Designing a minibinder against ribosomal RNA large subunit methyltransferase H

The target is bacterial ribosomal RNA large subunit methyltransferase H.

Target sequence: MLRIKLIVVDRTRQPFLREGEAFYIQRIRRYAVMDWNEVRPAKIRKGRPEEEILGEEAENIVKRITPKDYTVAMERSARSRTSEEMALWLEGLQQKGVECVAFLIGGPLGLAKDVLAGAREGFSLSRLTLTHEMSRLVLLEQLYRAFTILRGEKYHK

Starting binder sequence: HPSSGAPLNDEEYEEALAQLLAKSARILAAVKANASEDDLDEAVAEVFRDFKDDLDDIKRRAAQ

The predicted pose of the binder on its target:
Amino acid sequence: MLRIKLIVVDRTRQPFLREGEAFYIQRIRRYAVMDWNEVRPAKIRKGRPEEEILGEEAENIVKRITPKDYTVAMERSARSRTSEEMALWLEGLQQKGVECVAFLIGGPLGLAKDVLAGAREGFSLSRLTLTHEMSRLVLLEQLYRAFTILRGEKYHK
Amino acid sequence: HPSSGAPLNDEEYEEALAQLLAKSARILAAVKANASEDDLDEAVAEVFRDFKDDLDDIKRRAAQ
């Protein structure tokens, strides 16, 4: 069974988004092993360089990655996929013997350049800015929808 | 429901996202208070599916 690791910066605070995360994680567990990893955010303060904030968060993210993880950095300028393309992509990874896919979602400032450069690929949920918390729910819904397509289930129409 | 398909500027986009979250949270609370135990799982699923569909519509309007 494929393992899906989500490495996210800070906990989700918005109650609706927290409930949506729990809902889709539970449903995805029919198809995959789900690992939810919340890493410590760096403090954002006036005058603190963004690169320093991103670097601190990158250290925390990298600690949760193992050498066998297929890393996917969430970045709005990266490739996007339709629901059908996402389903084929997941199936293709399993056929290649990928055991764990690790999705990396940054905090409010995004992901450090080193994290983006080190990932196996980038993936975009939207060209438009989404909050980091909304991105988590959108990704989980896309993953669930992709699995329902692979199983011929009626969630995707 | 808000008119779909109308273009959004950046401020309207952010306001639309905030309104969507507030609306969806109210609907979820109502579903949890009123749905029968037999219907609850499907009713909750519909809330999150509708949230995603509405989010996709907001994104399309902002991209115009």

Every structure and outcome here is computed by structure prediction, and no binding has been measured.

The first design makes the change F51K, and it ranks far lower than the starting binder. Phe51, in the binder's second helix, rests against the target's Phe16 and Leu137. With lysine there, the prediction cannot settle on a bound arrangement. The likely reason is that a charged group gains little from nonpolar neighbors and is costly to pull out of water. The starting binder remains the running best.

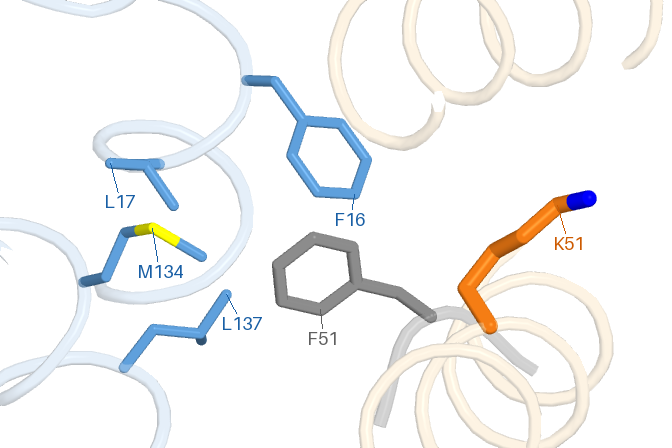
F51K laid onto the earlier design's pose near the target's Phe16, Leu17, Met134 and Leu137, with the old side chain gray, the new one orange and target residues blue. The close-ups each come from a single predicted structure, whose polar contacts are dashed; the text goes by what most predictions agree on, which may be fewer bonds.

K59L, farther along the same helix, comes out far ahead in the prediction. The binder's Lys59 donates a hydrogen bond to the backbone of the target's Leu125. Leucine gives that up and lies against the target's Ser126 and Leu128. This loop seems to reward nonpolar contact more than an exposed hydrogen bond, for which water competes. The design with K59L becomes the running best.

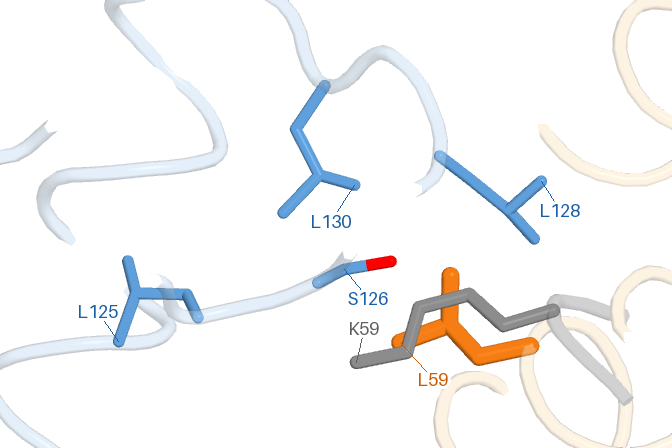
K59L beside the target's Leu125, Ser126, Leu128 and Leu130.

With A45V, the design ranks about level with the running best. Ala45, in the binder's second helix, contacts the target's Phe23, and valine also reaches the target's Arg27 and Tyr155. Touching more residues does not necessarily improve a design, and alanine stays.

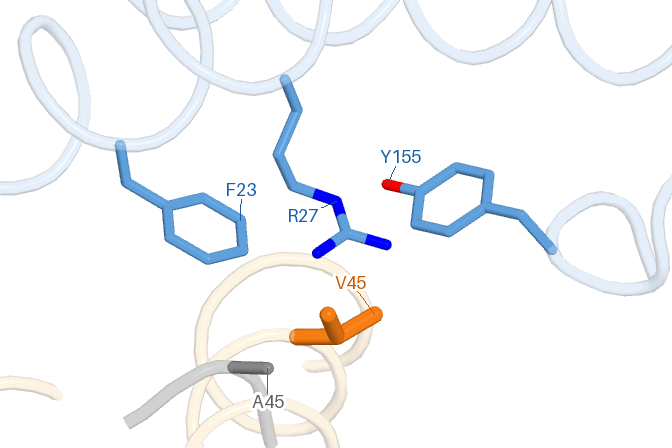
A45V with the target's Phe23, Arg27 and Tyr155.

S24I, in the binder's first helix, is predicted to bind far worse. Serine and isoleucine both contact the target's Phe16, but in the variant the binder's Val47 loses its own contact with that ring. Perhaps the space suits only a small side chain, and the branched isoleucine disturbs the fit of the two helices around Phe16. Serine is retained.

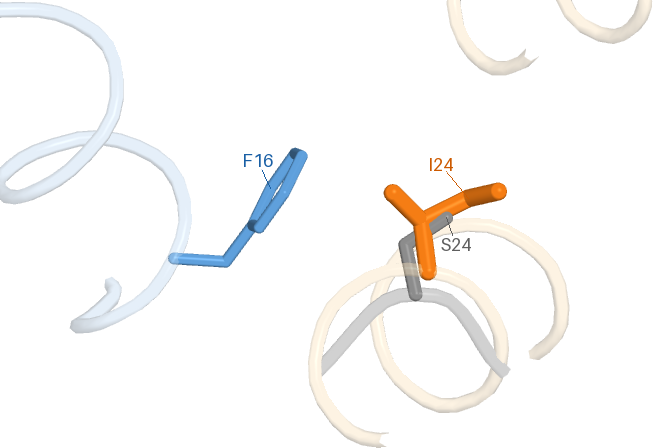
S24I next to the target's Phe16.

A63E leaves the ranking essentially unchanged. Ala63, at the end of the binder's second helix, only grazes the target's Leu128, while glutamate makes fuller contact with it. A position at the rim can probably keep a charge in water, at little cost or benefit. The change is not carried forward.

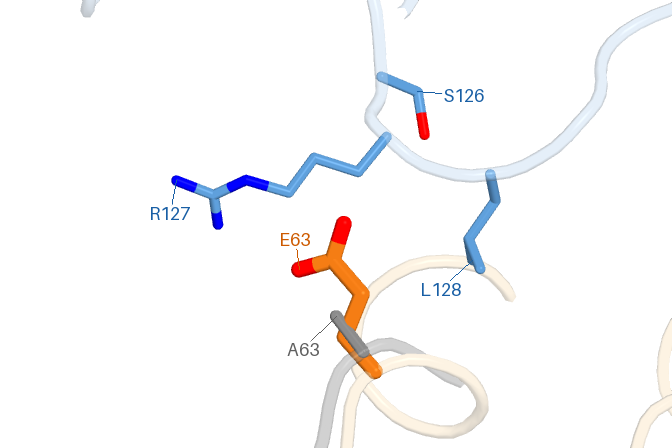
A63E near the target's Ser126, Arg127 and Leu128.

The design carrying K32Q underperforms in silico. Lys32, in the binder's first helix, forms a salt bridge with the target's Glu19, which glutamine hardly reaches. Glutamine is polar but neutral, so the result suggests that the positive charge matters here. Lysine stays.

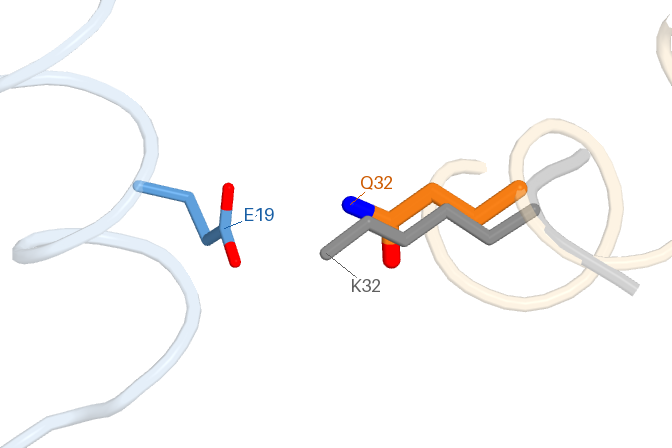
K32Q opposite the target's Glu19.

L59V is computed to be roughly neutral. The binder's Leu59 contacts the target's Ser126 and Leu128, and the shorter valine keeps only Leu128. That points to nonpolar contact with Leu128 as the useful feature, with Ser126 dispensable. The running best keeps leucine.

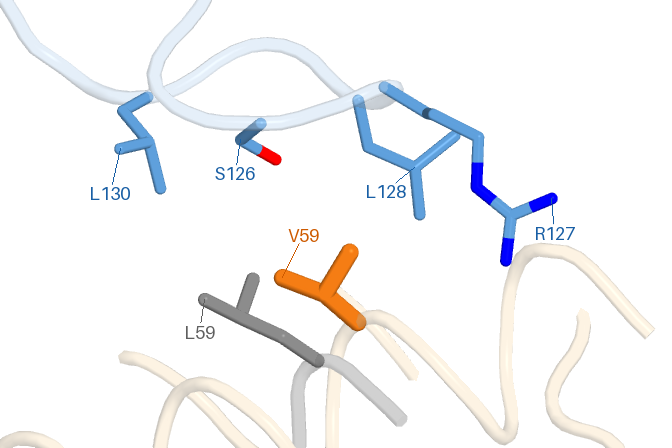
L59V with the target's Ser126, Arg127, Leu128 and Leu130.

L17Y, in the binder's first helix, comes out far behind in the prediction. Both leucine and tyrosine touch the target's Met134, but contacts shift elsewhere. The binder's Phe51 now meets the target's Met134, its Lys52 meets the target's Gln142, and its Arg49 comes close to the target's Lys157, another positive charge. The bulkier ring may push the binder into a less comfortable position, although the contacts do not establish the cause. The change is dropped.

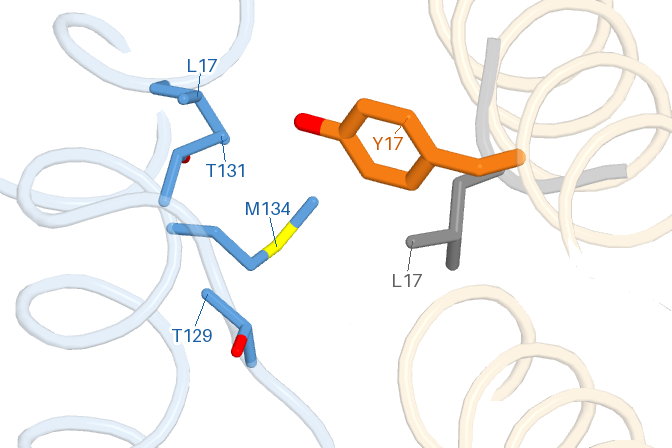
The binder's L17Y change near the target's Leu17, Thr129, Thr131 and Met134.

K52F ranks higher than the running best. Lys52, in the binder's second helix, contacts the target's Glu141. Phenylalanine keeps that neighbor and adds the target's Tyr24, Leu137 and Val138, a largely hydrophobic patch that plausibly suits a ring better than a charged chain.

The surrounding interface adjusts too. The binder's Leu21 and Phe51 gain contact with the target's Met134, and its Ala62 with the target's Leu128. Meanwhile the binder's Asp41 loses its salt bridge to the target's Arg27, and its Val47 and Arg49 part from the target's Phe16 and Tyr155, respectively. The new nonpolar contacts appear to outweigh these losses. The running best now carries K59L and K52F.

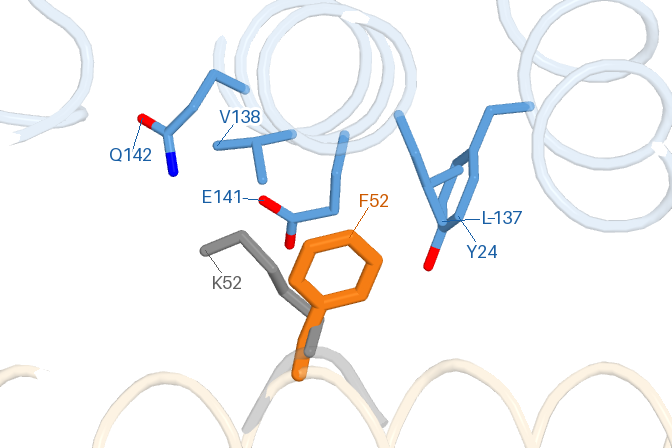
K52F among the target's Tyr24, Leu137, Val138, Glu141 and Gln142.

L21F is computed to be unfavorable. Leu21, in the binder's first helix, touches the target's Phe16, Leu17 and Met134. Phenylalanine trades Phe16 for the target's Gln14, and the binder's Phe51 and Leu55 both lose contact with Met134. The larger ring may hold those neighbors away from the target, so shape seems to matter as well as hydrophobicity. Leucine is retained.

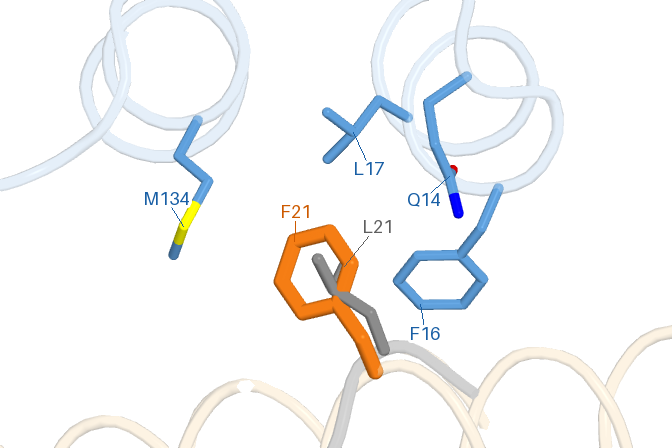
L21F with the target's Gln14, Phe16, Leu17 and Met134.

The design with F48R is predicted to bind worse. Phe48, in the binder's second helix, lies across the target's Phe16, Glu19, Gly20, Phe23 and Tyr24. Arginine adds a hydrogen bond to the backbone of Phe16 but loses Glu19 and Tyr24. A flat ring probably fits the opening above the glycine, between aromatic side chains, well enough that the hydrogen bond cannot replace it. Phenylalanine stays.

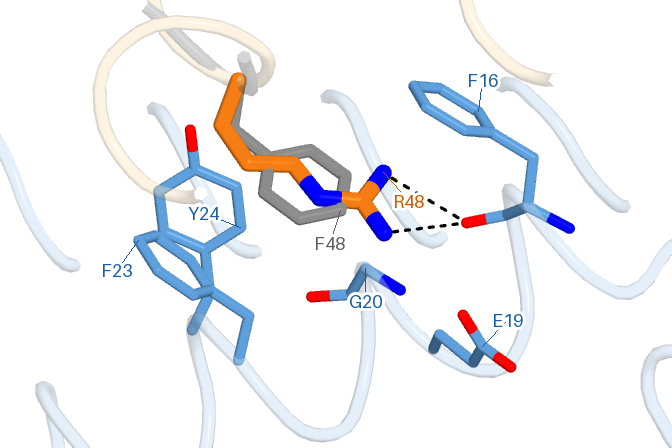
F48R against the target's Phe16, Glu19, Gly20, Phe23 and Tyr24.

A63M comes out about even. Where the binder's alanine just brushes the target's Leu128, methionine contacts both Leu128 and the target's Arg127. Since neither glutamate nor methionine makes a clear difference, this helix end appears to contribute little. The running best is unchanged.

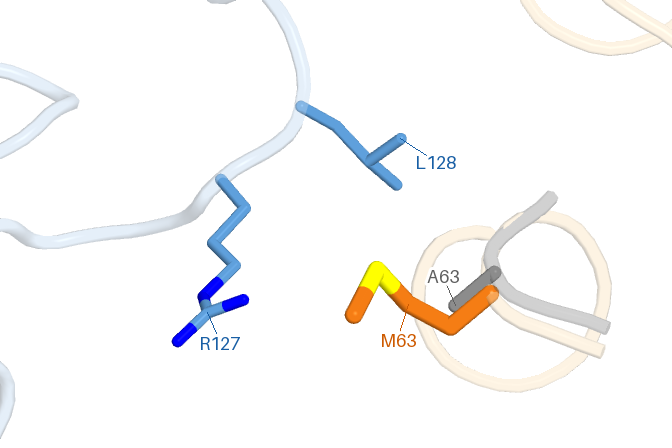
A63M beside the target's Arg127 and Leu128.

F51D underperforms in silico by a wide margin. In the running best, the binder's Phe51 sits against the target's Phe16 and Met134, and with aspartate the prediction finds no reliable placement for the binder. Lysine had the same effect, so the sign of the charge is unlikely to be the issue. Losing the ring and putting a charge in a hydrophobic site would explain both results. The change is discarded.

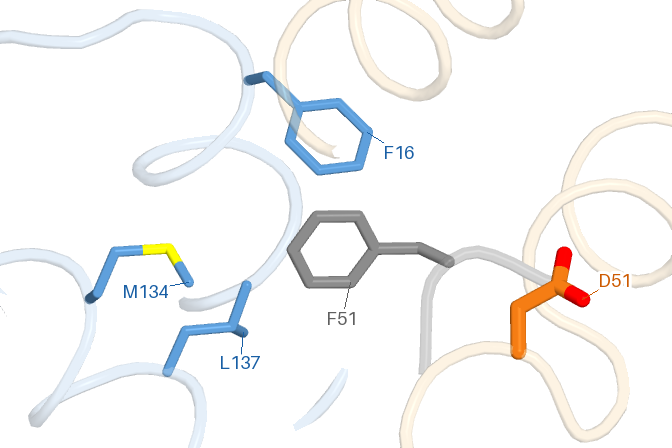
F51D laid onto the earlier design's pose, with the target's Phe16, Met134 and Leu137.

For A62G, the ranking holds about steady. Ala62, near the end of the binder's second helix, touches the target's Leu128, and removing its methyl group leaves only a faint contact. That methyl group seems to add little, but glycine offers no gain, so alanine stays.

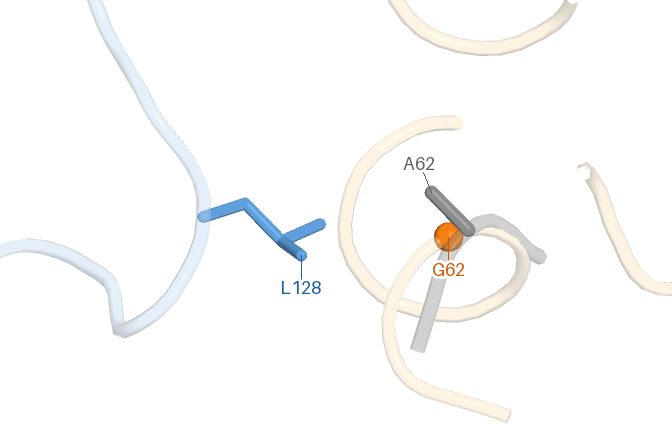
A62G near the target's Leu128.

R49Q is predicted to bind about as well as the running best. Arg49, in the binder's second helix, contacts the target's His156, whereas glutamine has no lasting partner on the target. The contact with the target's flexible-looking tail is apparently expendable. The change is not kept.

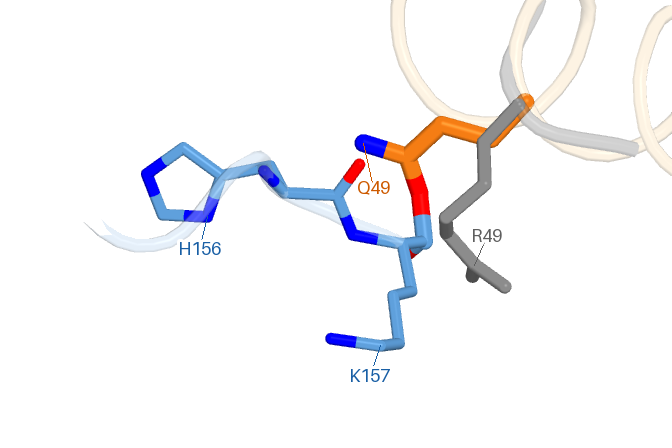
R49Q near the target's His156 and Lys157.

E46Q also makes little difference in the prediction. At this position in the binder's second helix, neither glutamate nor glutamine makes a consistent contact with the target, which probably explains why removing the charge matters so little. Glutamate remains.

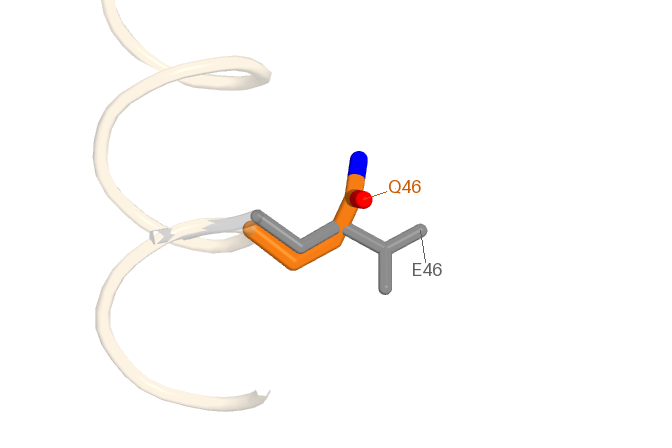
E46Q, with no target residue close enough to be drawn.

L59F ranks about the same as the running best. The binder's Leu59 contacts the target's Leu128 at this stage, and phenylalanine extends to the target's Leu130 as well. Valine and phenylalanine each match leucine, suggesting that this site asks for a nonpolar side chain but tolerates a range of sizes. Leucine is kept.

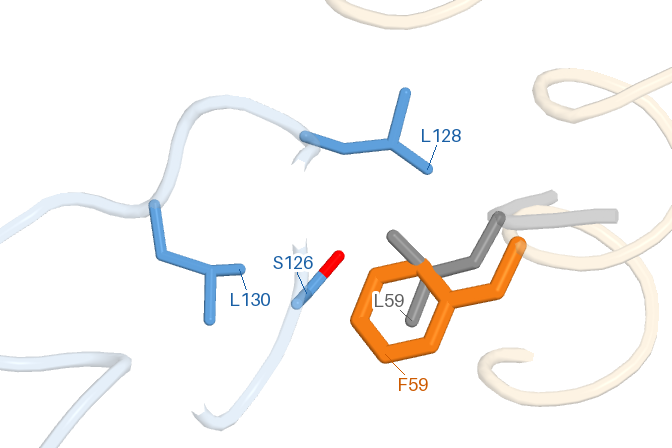
L59F with the target's Ser126, Leu128 and Leu130.

The best design overall carries K59L and K52F, and it ranks far higher than the starting binder, with a confidently predicted interface.

Final binder sequence: HPSSGAPLNDEEYEEALAQLLAKSARILAAVKANASEDDLDEAVAEVFRDFFDDLDDILRRAAQ

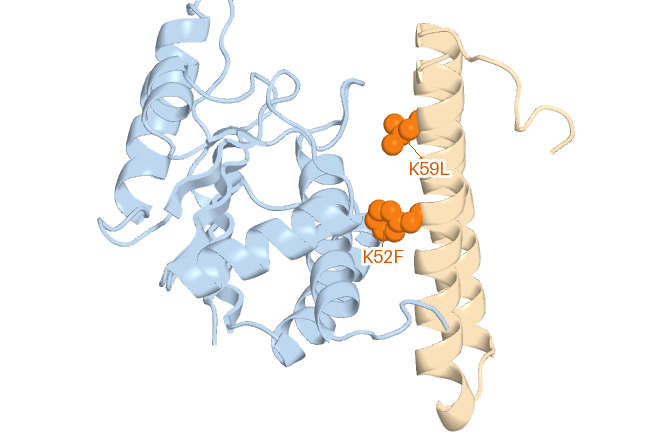
The final complex, with the target pale blue, the binder pale orange and the side chains that differ from the start as orange spheres.

For this target, the predictions favor a hydrophobic binder face centered on positions 48, 51 and 52. Phenylalanine suits each: position 48 spans the target's surface from Phe16 to Tyr24, position 51 meets its Phe16 and Met134, and position 52 covers its Tyr24, Leu137 and Val138. Binder position 59 needs a nonpolar side chain against the target's Leu128, with leucine, valine and phenylalanine all serving. A positive charge is favored at binder position 32, opposite the target's Glu19.

The predictions argue against charge at binder position 51, arginine at 48 and a return to lysine at 52 or 59. They also disfavor added bulk in the first helix, where Leu17, Leu21 and the small Ser24 each outperform the larger replacement tried. Binder positions 45, 46, 49, 62 and 63 tolerate the changes tested but show no predicted gain from them.